# Substitutions in a minibinder against probable cutinase 3

The surface that this binder covered on probable cutinase 3, from leotiomyceta, was mostly hydrophobic: a helical patch of leucine and phenylalanine side chains, and a loop rich in leucine and isoleucine. All structures and effects described here came from computational predictions and comparisons between them, and none was measured.

Target sequence: MHFRALLVSALATLAMAAPAPTLEARQSLSSNELENGPCRDVTFIFARGSTEQGNMGFIVGPPTCTALKLKLGSDKVACQGVGGAYTANLLPNFLSQNTDPKSIAAATDMFQLARTKCPNTKIVTGGYSQGSAVIDNSVKALDDDLKSRVKAAVLFGFTRNVVDRGQIPNYPKDQVKVYCAVGDMVCYNTLIITAAHLTYGIYANDAANFLVSKL

Starting binder, 64 residues: QREFTEEEKKLIEKLFSLIQKAAKGDKKAEKEFLELFEKESDKLPRRAREFVQSLYYVNVYLPR

In silico complex, binder last:
Amino acid sequence: MHFRALLVSALATLAMAAPAPTLEARQSLSSNELENGPCRDVTFIFARGSTEQGNMGFIVGPPTCTALKLKLGSDKVACQGVGGAYTANLLPNFLSQNTDPKSIAAATDMFQLARTKCPNTKIVTGGYSQGSAVIDNSVKALDDDLKSRVKAAVLFGFTRNVVDRGQIPNYPKDQVKVYCAVGDMVCYNTLIITAAHLTYGIYANDAANFLVSKL
Amino acid sequence: QREFTEEEKKLIEKLFSLIQKAAKGDKKAEKEFLELFEKESDKLPRRAREFVQSLYYVNVYLPR
């Protein structure tokens, strides 16, 4: 088995969705620290945007995870991407919930796992693009006990920003922060994609500060 | 909002596939996208046309 062949395959995968960093600048596209790792004080559950690779994507998921670990200590935070039945396909963005039921259920399963596996963990969450709709629709429908364990949410390029009035229904307003970049038309009830929709990585540190402030 | 017909879904998914290949530098796929979009996009509802066109612009046109 040649080491070079594996590197070439990884490079080819990264070119598909959006301007991707070089191999030297890549953060991990997947994180399974809740599912596969020990329980930690804080669990960050994140839903990626449409066409993003892995279960964390690249635009804002990994930078937010990194920022949380820098602020709280790496051993204190488990980052978990929403994967499985959430395949981040483009067509579900047209549905009335801006995603499909299987994607919402995949996020709900991660929240349930955090409760059952790690009953002392505090949950914070986030979603980008379609992933913001996945988190919005999941959190609003959680049972009261599980909902109370979710201490804060950050929503980037929030495709339900108009419909849900910058909030998650049935969830405390002061525990949600919406990031809508200037010129990002998805925040105004359209699916018109602009370059602004790709800029959310610049908000990762601010989002981590917000999430920490609610712990 | 009405559901897309099966014909509309197939066209949208073909256009998505061509954009993804073109974003990876496949110039033949980009040409095929532009030709297919010119010929067929009027068959799509406005919101689907706008989504497809904006994806092409951001993922293929601007990075050049």

The binder's Phe4 and first helix gathered around target Leu91. Its third helix spanned target Phe94 and the loop from Leu191 to Thr194. Each variant was made from the best design so far, called the parent sequence.

## Arg47Gln + Ala48Ile

With Arg47Gln + Ala48Ile in place, predicted binding was far weaker than for the parent sequence. Both original residues, in the third helix, had rested against target Phe94, and Arg47 had hydrogen-bonded to its backbone. The variant could not be placed reliably. The shorter glutamine may have missed that bond, or isoleucine may have crowded the ring.

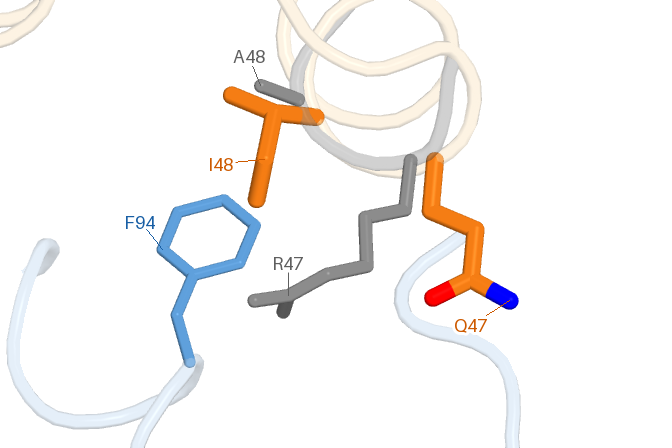
Arg47Gln + Ala48Ile overlaid on the parent pose near target Phe94, with old side chains gray, new ones orange and target residues blue. Each close-up shows one of several predicted models, with close polar atoms joined by dashes; the discussion ignores those that don't recur across predictions.

## Phe4Asp

Bearing Phe4Asp, the binder was predicted to bind much less strongly. Phe4 had reached from the N-terminal loop to target Leu91 and Phe94, whereas the variant had no dependable binding position. A small, charged carboxylate probably suited this oily patch poorly, since it is costly to shield from water.

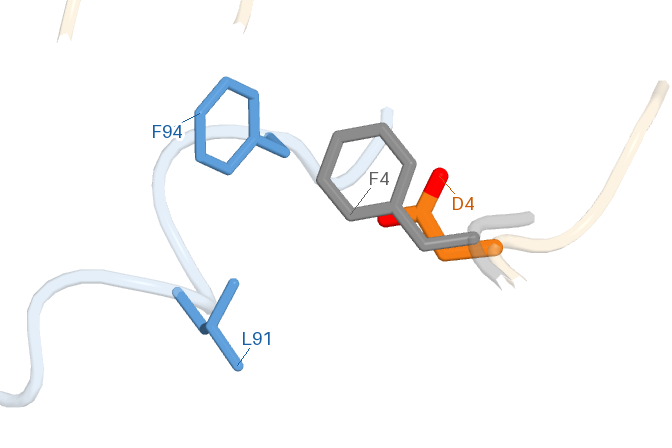
Phe4Asp overlaid on the parent pose, beside target Leu91 and Phe94.

## Gln20Leu + Lys21Arg

Gln20Leu + Lys21Arg left the binder's modelled hold on the target tighter. In the first helix, Gln20 had only grazed target Thr51, but leucine packed against it, and binder Phe16 gained contact with target Phe94. Position 21 made no lasting contact as either residue. Leucine, which can complement threonine's methyl group, was the likelier contributor, though it was not tested alone. Both substitutions were carried forward.

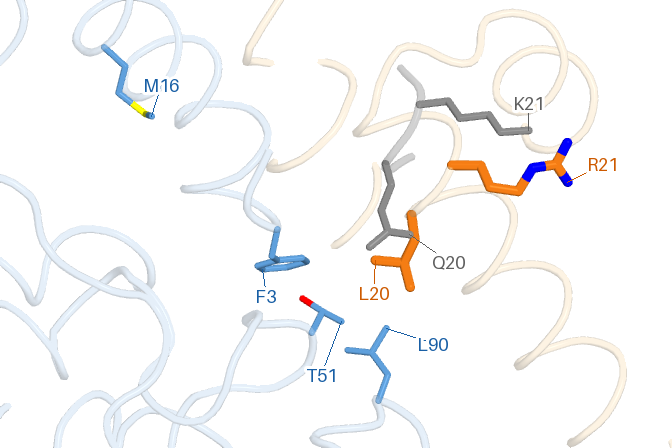
Gln20Leu + Lys21Arg with target Phe3, Met16, Thr51 and Leu90.

## Phe4Leu + Phe51Met

Taking on Phe4Leu + Phe51Met resulted in a large predicted loss of binding. Both binder rings had touched target Phe94, and Phe51, in the third helix, also reached target Leu191 and Ile193. No trustworthy arrangement emerged for the variant. Removing both rings may have left target Phe94 too loosely enclosed.

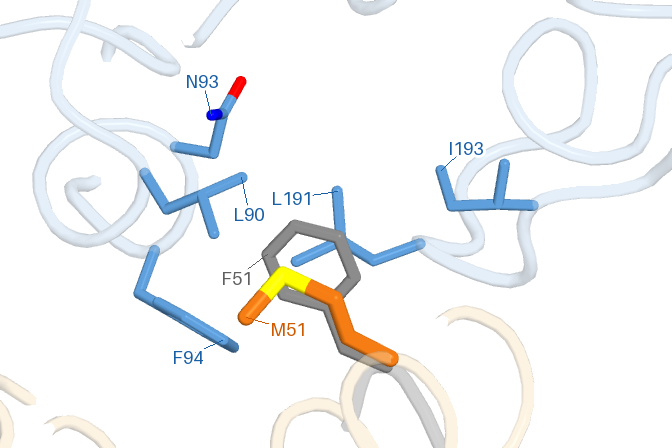
Phe51Met among target Leu90, Asn93, Phe94, Leu191 and Ile193.

## Lys24Arg + Phe51Met

The model suggested that Lys24Arg + Phe51Met left affinity about where it was. Flexible, nonpolar methionine kept the contacts with target Phe94, Leu191 and Ile193. Position 24, in the first helix, merely brushed target Leu7 before and Gln53 after. The binder shifted: its Leu55 replaced its Val58 against target Ile193, and its Phe16 left target Leu91. These changes may have cancelled out, and the parent sequence was retained.

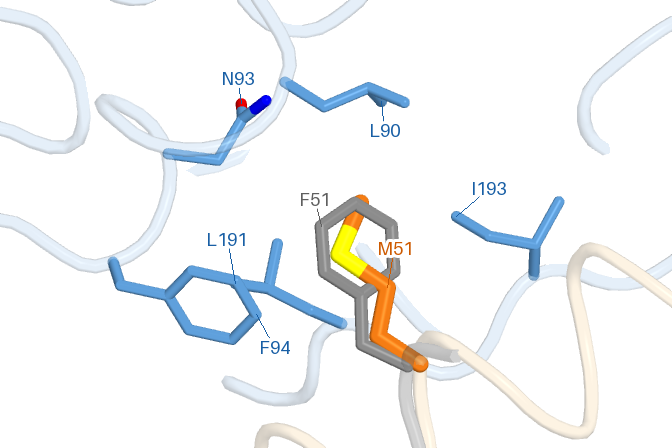
Phe51Met with target residues including Phe94, Leu191 and Ile193.

## Asn59Leu

With Asn59Leu in place, computed binding was stronger than for the parent sequence. Asn59, in the third helix, had skimmed target Phe3 and Arg4, while leucine made no persistent contact. The binder moved, and its Phe51 gained contact with target Asn93. The benefit was presumably indirect, perhaps because leucine favors a helix more than asparagine does. Asn59Leu was kept.

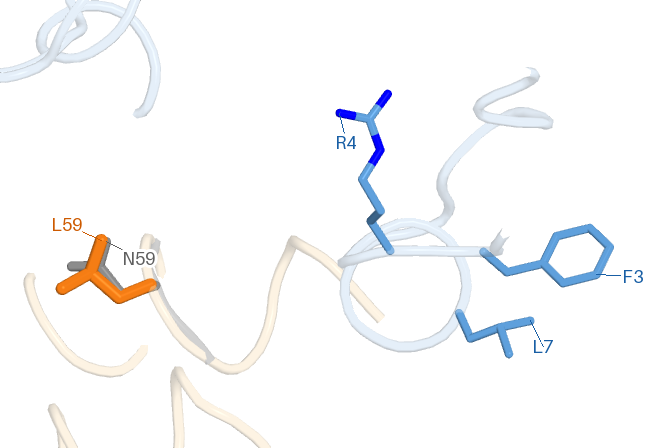
Asn59Leu with target Phe3, Arg4 and Leu7.

## Leu20Tyr + Ser54Leu

Bearing Leu20Tyr + Ser54Leu, the binder was expected to bind far less strongly. Leu20 had packed against target Thr51. Ser54, in the third helix, had nestled against target Ile192 and Ile193, hydrogen-bonding to the latter's backbone. The variant's placement was uncertain. Leucine lacks serine's hydroxyl, and either larger side chain could have crowded the interface.

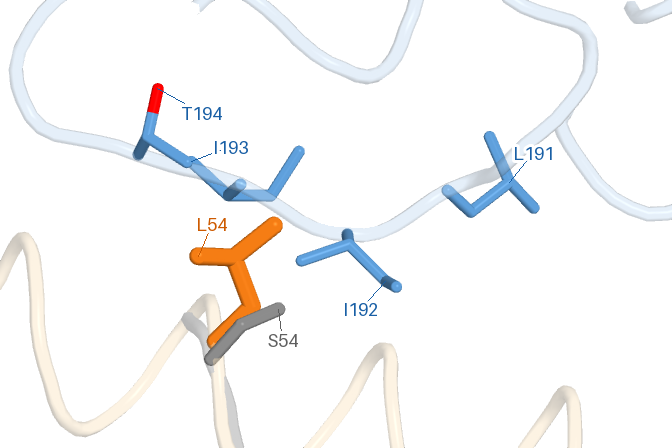
Ser54Leu overlaid on the parent pose, beside target Leu191 through Thr194.

## Phe4Leu + Phe51Met in the Leu59 background

Phe4Leu + Phe51Met left the predicted hold much looser on this newer parent too. Leu4 still touched target Phe94, but Met51 lacked the ring's contacts with target Asn93 and Ile193. As the binder shifted, its Phe16 abandoned target Leu91 and Phe94 for Thr51, which binder Leu20 no longer reached. New contacts, from binder Leu55 to target Ile193 and a hydrogen bond from the binder's Ala23 backbone to target Arg4, apparently did not compensate.

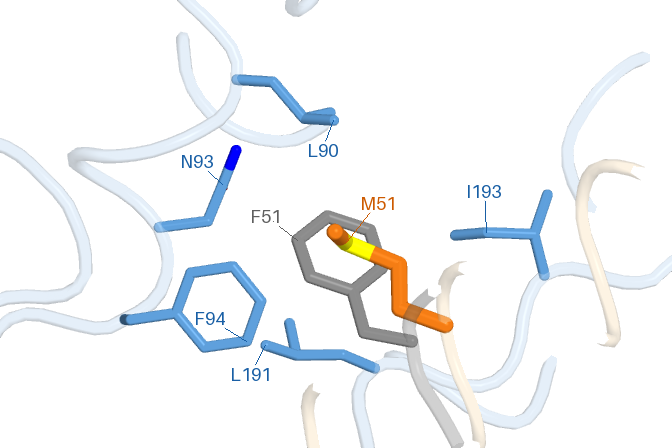
Phe51Met shown with target Leu90, Asn93, Phe94, Leu191 and Ile193.

## Glu50Asp

Taking on Glu50Asp brought essentially no change in predicted binding. Despite a shift in the binder's position, this third-helix residue still lay against target Ile192. Aspartate keeps the charge with one less methylene, so the extra reach seemed unnecessary. The substitution was not adopted.

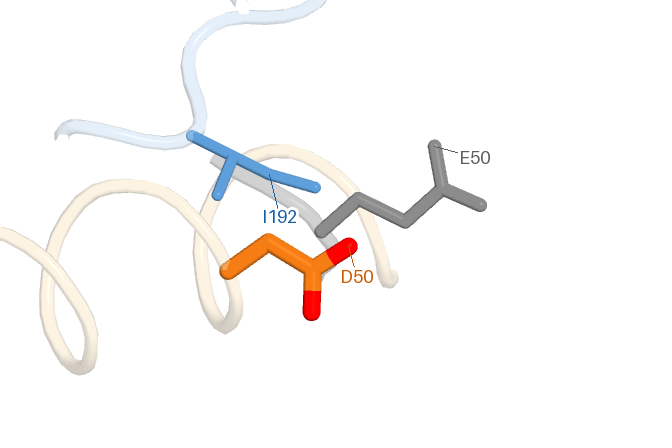
Glu50Asp beside target Ile192.

## Glu13Leu + Val58Phe

The model suggested that Glu13Leu + Val58Phe left affinity far lower than before. Glu13, in the first helix, had contacted target Leu91, and Val58, in the third, had fitted against target Ile193, Thr194 and Leu198. The variant gave no reliable complex. Phenylalanine may have been too bulky for valine's place, though Glu13Leu could also have contributed.

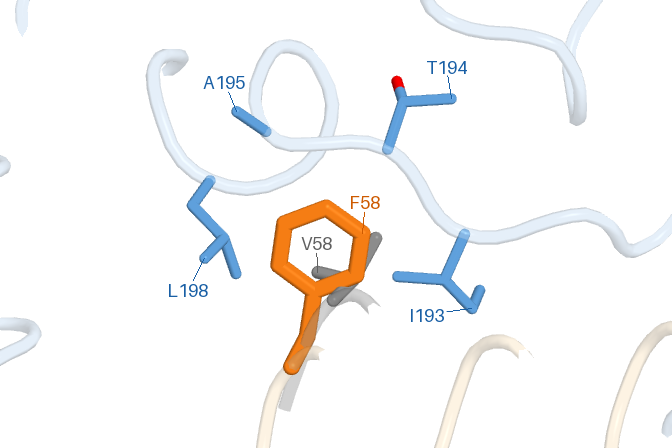
Val58Phe with target Ile193, Thr194, Ala195 and Leu198.

## Phe4Leu + Asp42His

With Phe4Leu + Asp42His in place, predicted binding was about the same as for the parent sequence. Leucine preserved the contact with target Phe94, and position 42, in the second helix, had no stable contact either way. Binder Arg47 lost its hydrogen bond to target Phe94, suggesting that this bond was dispensable here. Leucine seemed adequate at position 4 while binder Phe51 remained. Neither substitution was kept.

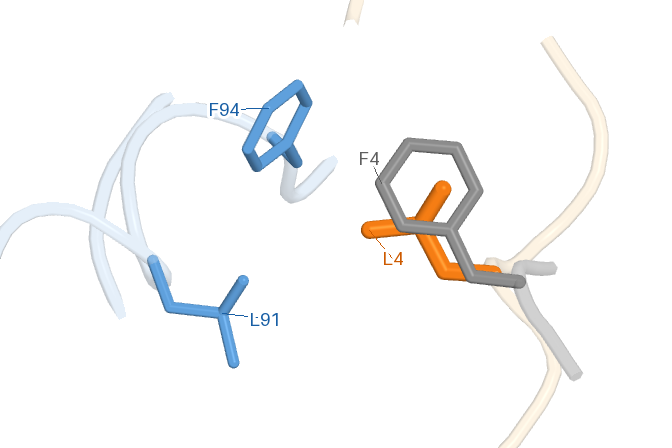
Phe4Leu beside target Leu91 and Phe94.

## Phe51Gly + Ser54Asn + Leu55Tyr

Bearing Phe51Gly + Ser54Asn + Leu55Tyr, the binder was computed to bind much less strongly. Phe51 had bridged the target's helical patch and loop, Ser54 had bonded to that loop, and Leu55 had covered target Leu90. New contacts could not be assigned with confidence. Glycine removes the bridging side chain and tends to destabilize helices, while the two larger neighbors may have fitted poorly.

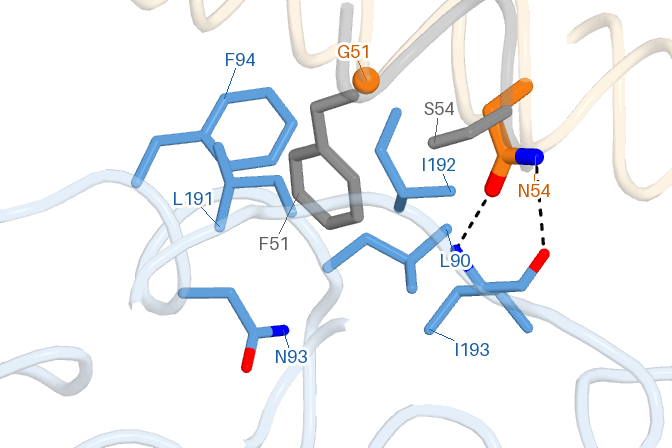
Phe51Gly + Ser54Asn with target Leu90, Asn93, Phe94 and Leu191 through Ile193.

## Phe4Lys + Ile12His + Glu13Lys

Phe4Lys + Ile12His + Glu13Lys left the modelled hold far looser. Phe4 had met target Phe94, while Ile12 and Glu13 had lain against target Leu91. The variant found no convincing position. Replacing two hydrophobic residues with polar ones and reversing a charge plausibly spoiled the cover over this patch, but their separate effects were unknown.

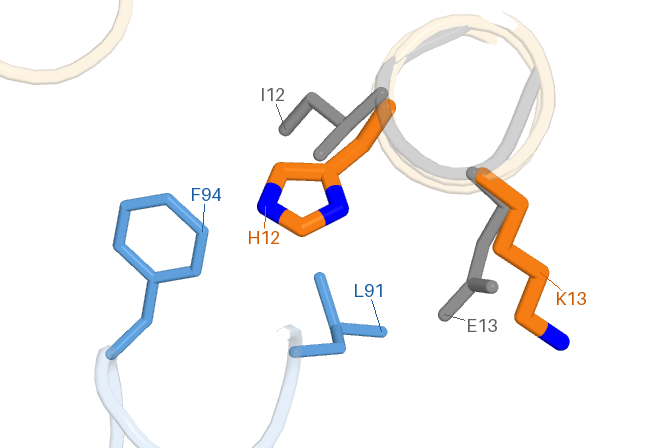
Ile12His + Glu13Lys overlaid on the parent pose, near target Leu91 and Phe94.

## Ile12Thr + Phe51Met + Leu62Met

Taking on Ile12Thr + Phe51Met + Leu62Met improved predicted binding. Thr12 stayed against target Leu91, and Met51 retained target Phe94, Leu191 and Ile193 while giving up Leu90 and Asn93. Position 62, in the C-terminal loop, lost its faint touch on target Ala195. The binder resettled, bringing its Phe4 onto target Leu91 and its Leu55 onto target Ile193, in place of its Phe16 and Val58 respectively. These exchanges did not clearly explain the gain or single out a substitution. All three were carried forward.

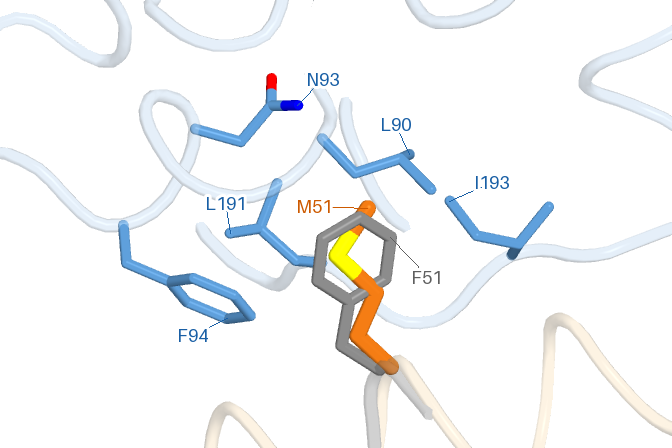
Phe51Met alongside target Leu90, Asn93, Phe94, Leu191 and Ile193.

## Leu20Tyr + Met51Ile + Leu55Ala

The model suggested that Leu20Tyr + Met51Ile + Leu55Ala left affinity much lower. Leu20 had contacted target Thr51, Met51 had linked target Phe94 to the loop, and Leu55 had touched target Leu90 and Ile193. No reliable placement remained. Alanine probably left a gap, and branched isoleucine may have lacked methionine's reach. Leu20Tyr was also suspect, having now accompanied two large predicted losses, but was never isolated.

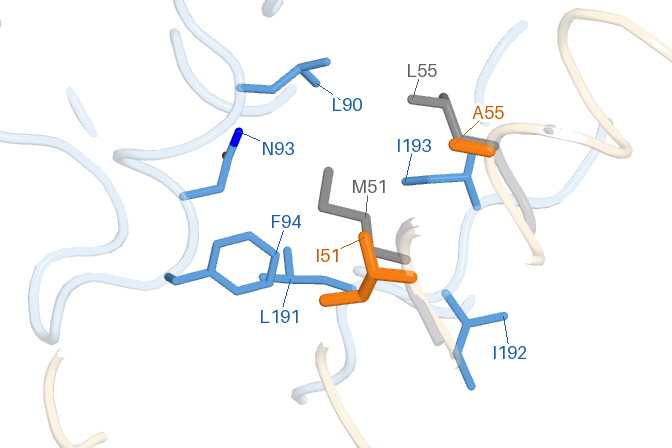
Met51Ile + Leu55Ala overlaid on the parent pose, with target Leu90, Asn93, Phe94 and Leu191 through Ile193.

## The resulting design and what the target favored

The best design carried Ile12Thr + Gln20Leu + Lys21Arg + Phe51Met + Asn59Leu + Leu62Met and was predicted to bind far better than the starting binder.

Final sequence: QREFTEEEKKLTEKLFSLILRAAKGDKKAEKEFLELFEKESDKLPRRAREMVQSLYYVLVYMPR

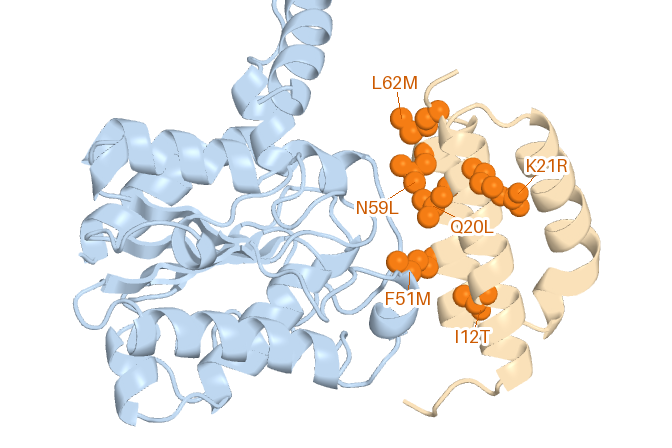
The final complex, with the target pale blue, the binder pale orange and side chains that differ from the start as orange spheres.

The predictions favored nonpolar cover for target Leu90, Leu91 and Phe94, supplied by binder positions 4, 16, 51 and 55. Position 51 also reached the target's loop, as either phenylalanine or methionine. Along that loop, the favored designs kept small Ser54, with its hydrogen bond, and compact Val58, while position 50 accepted either acidic residue. Leucine was preferred at 59 and probably at 20, and position 12 accommodated isoleucine or threonine.

The predictions disfavored charge at position 4, as well as combinations that enlarged 54 or 58 or stripped the side chain from 51 or 55. Phe4Leu and Phe51Met were each tolerated in other variants but fared badly together twice, so the predictions favored keeping an aromatic ring at one or both of these positions against target Phe94.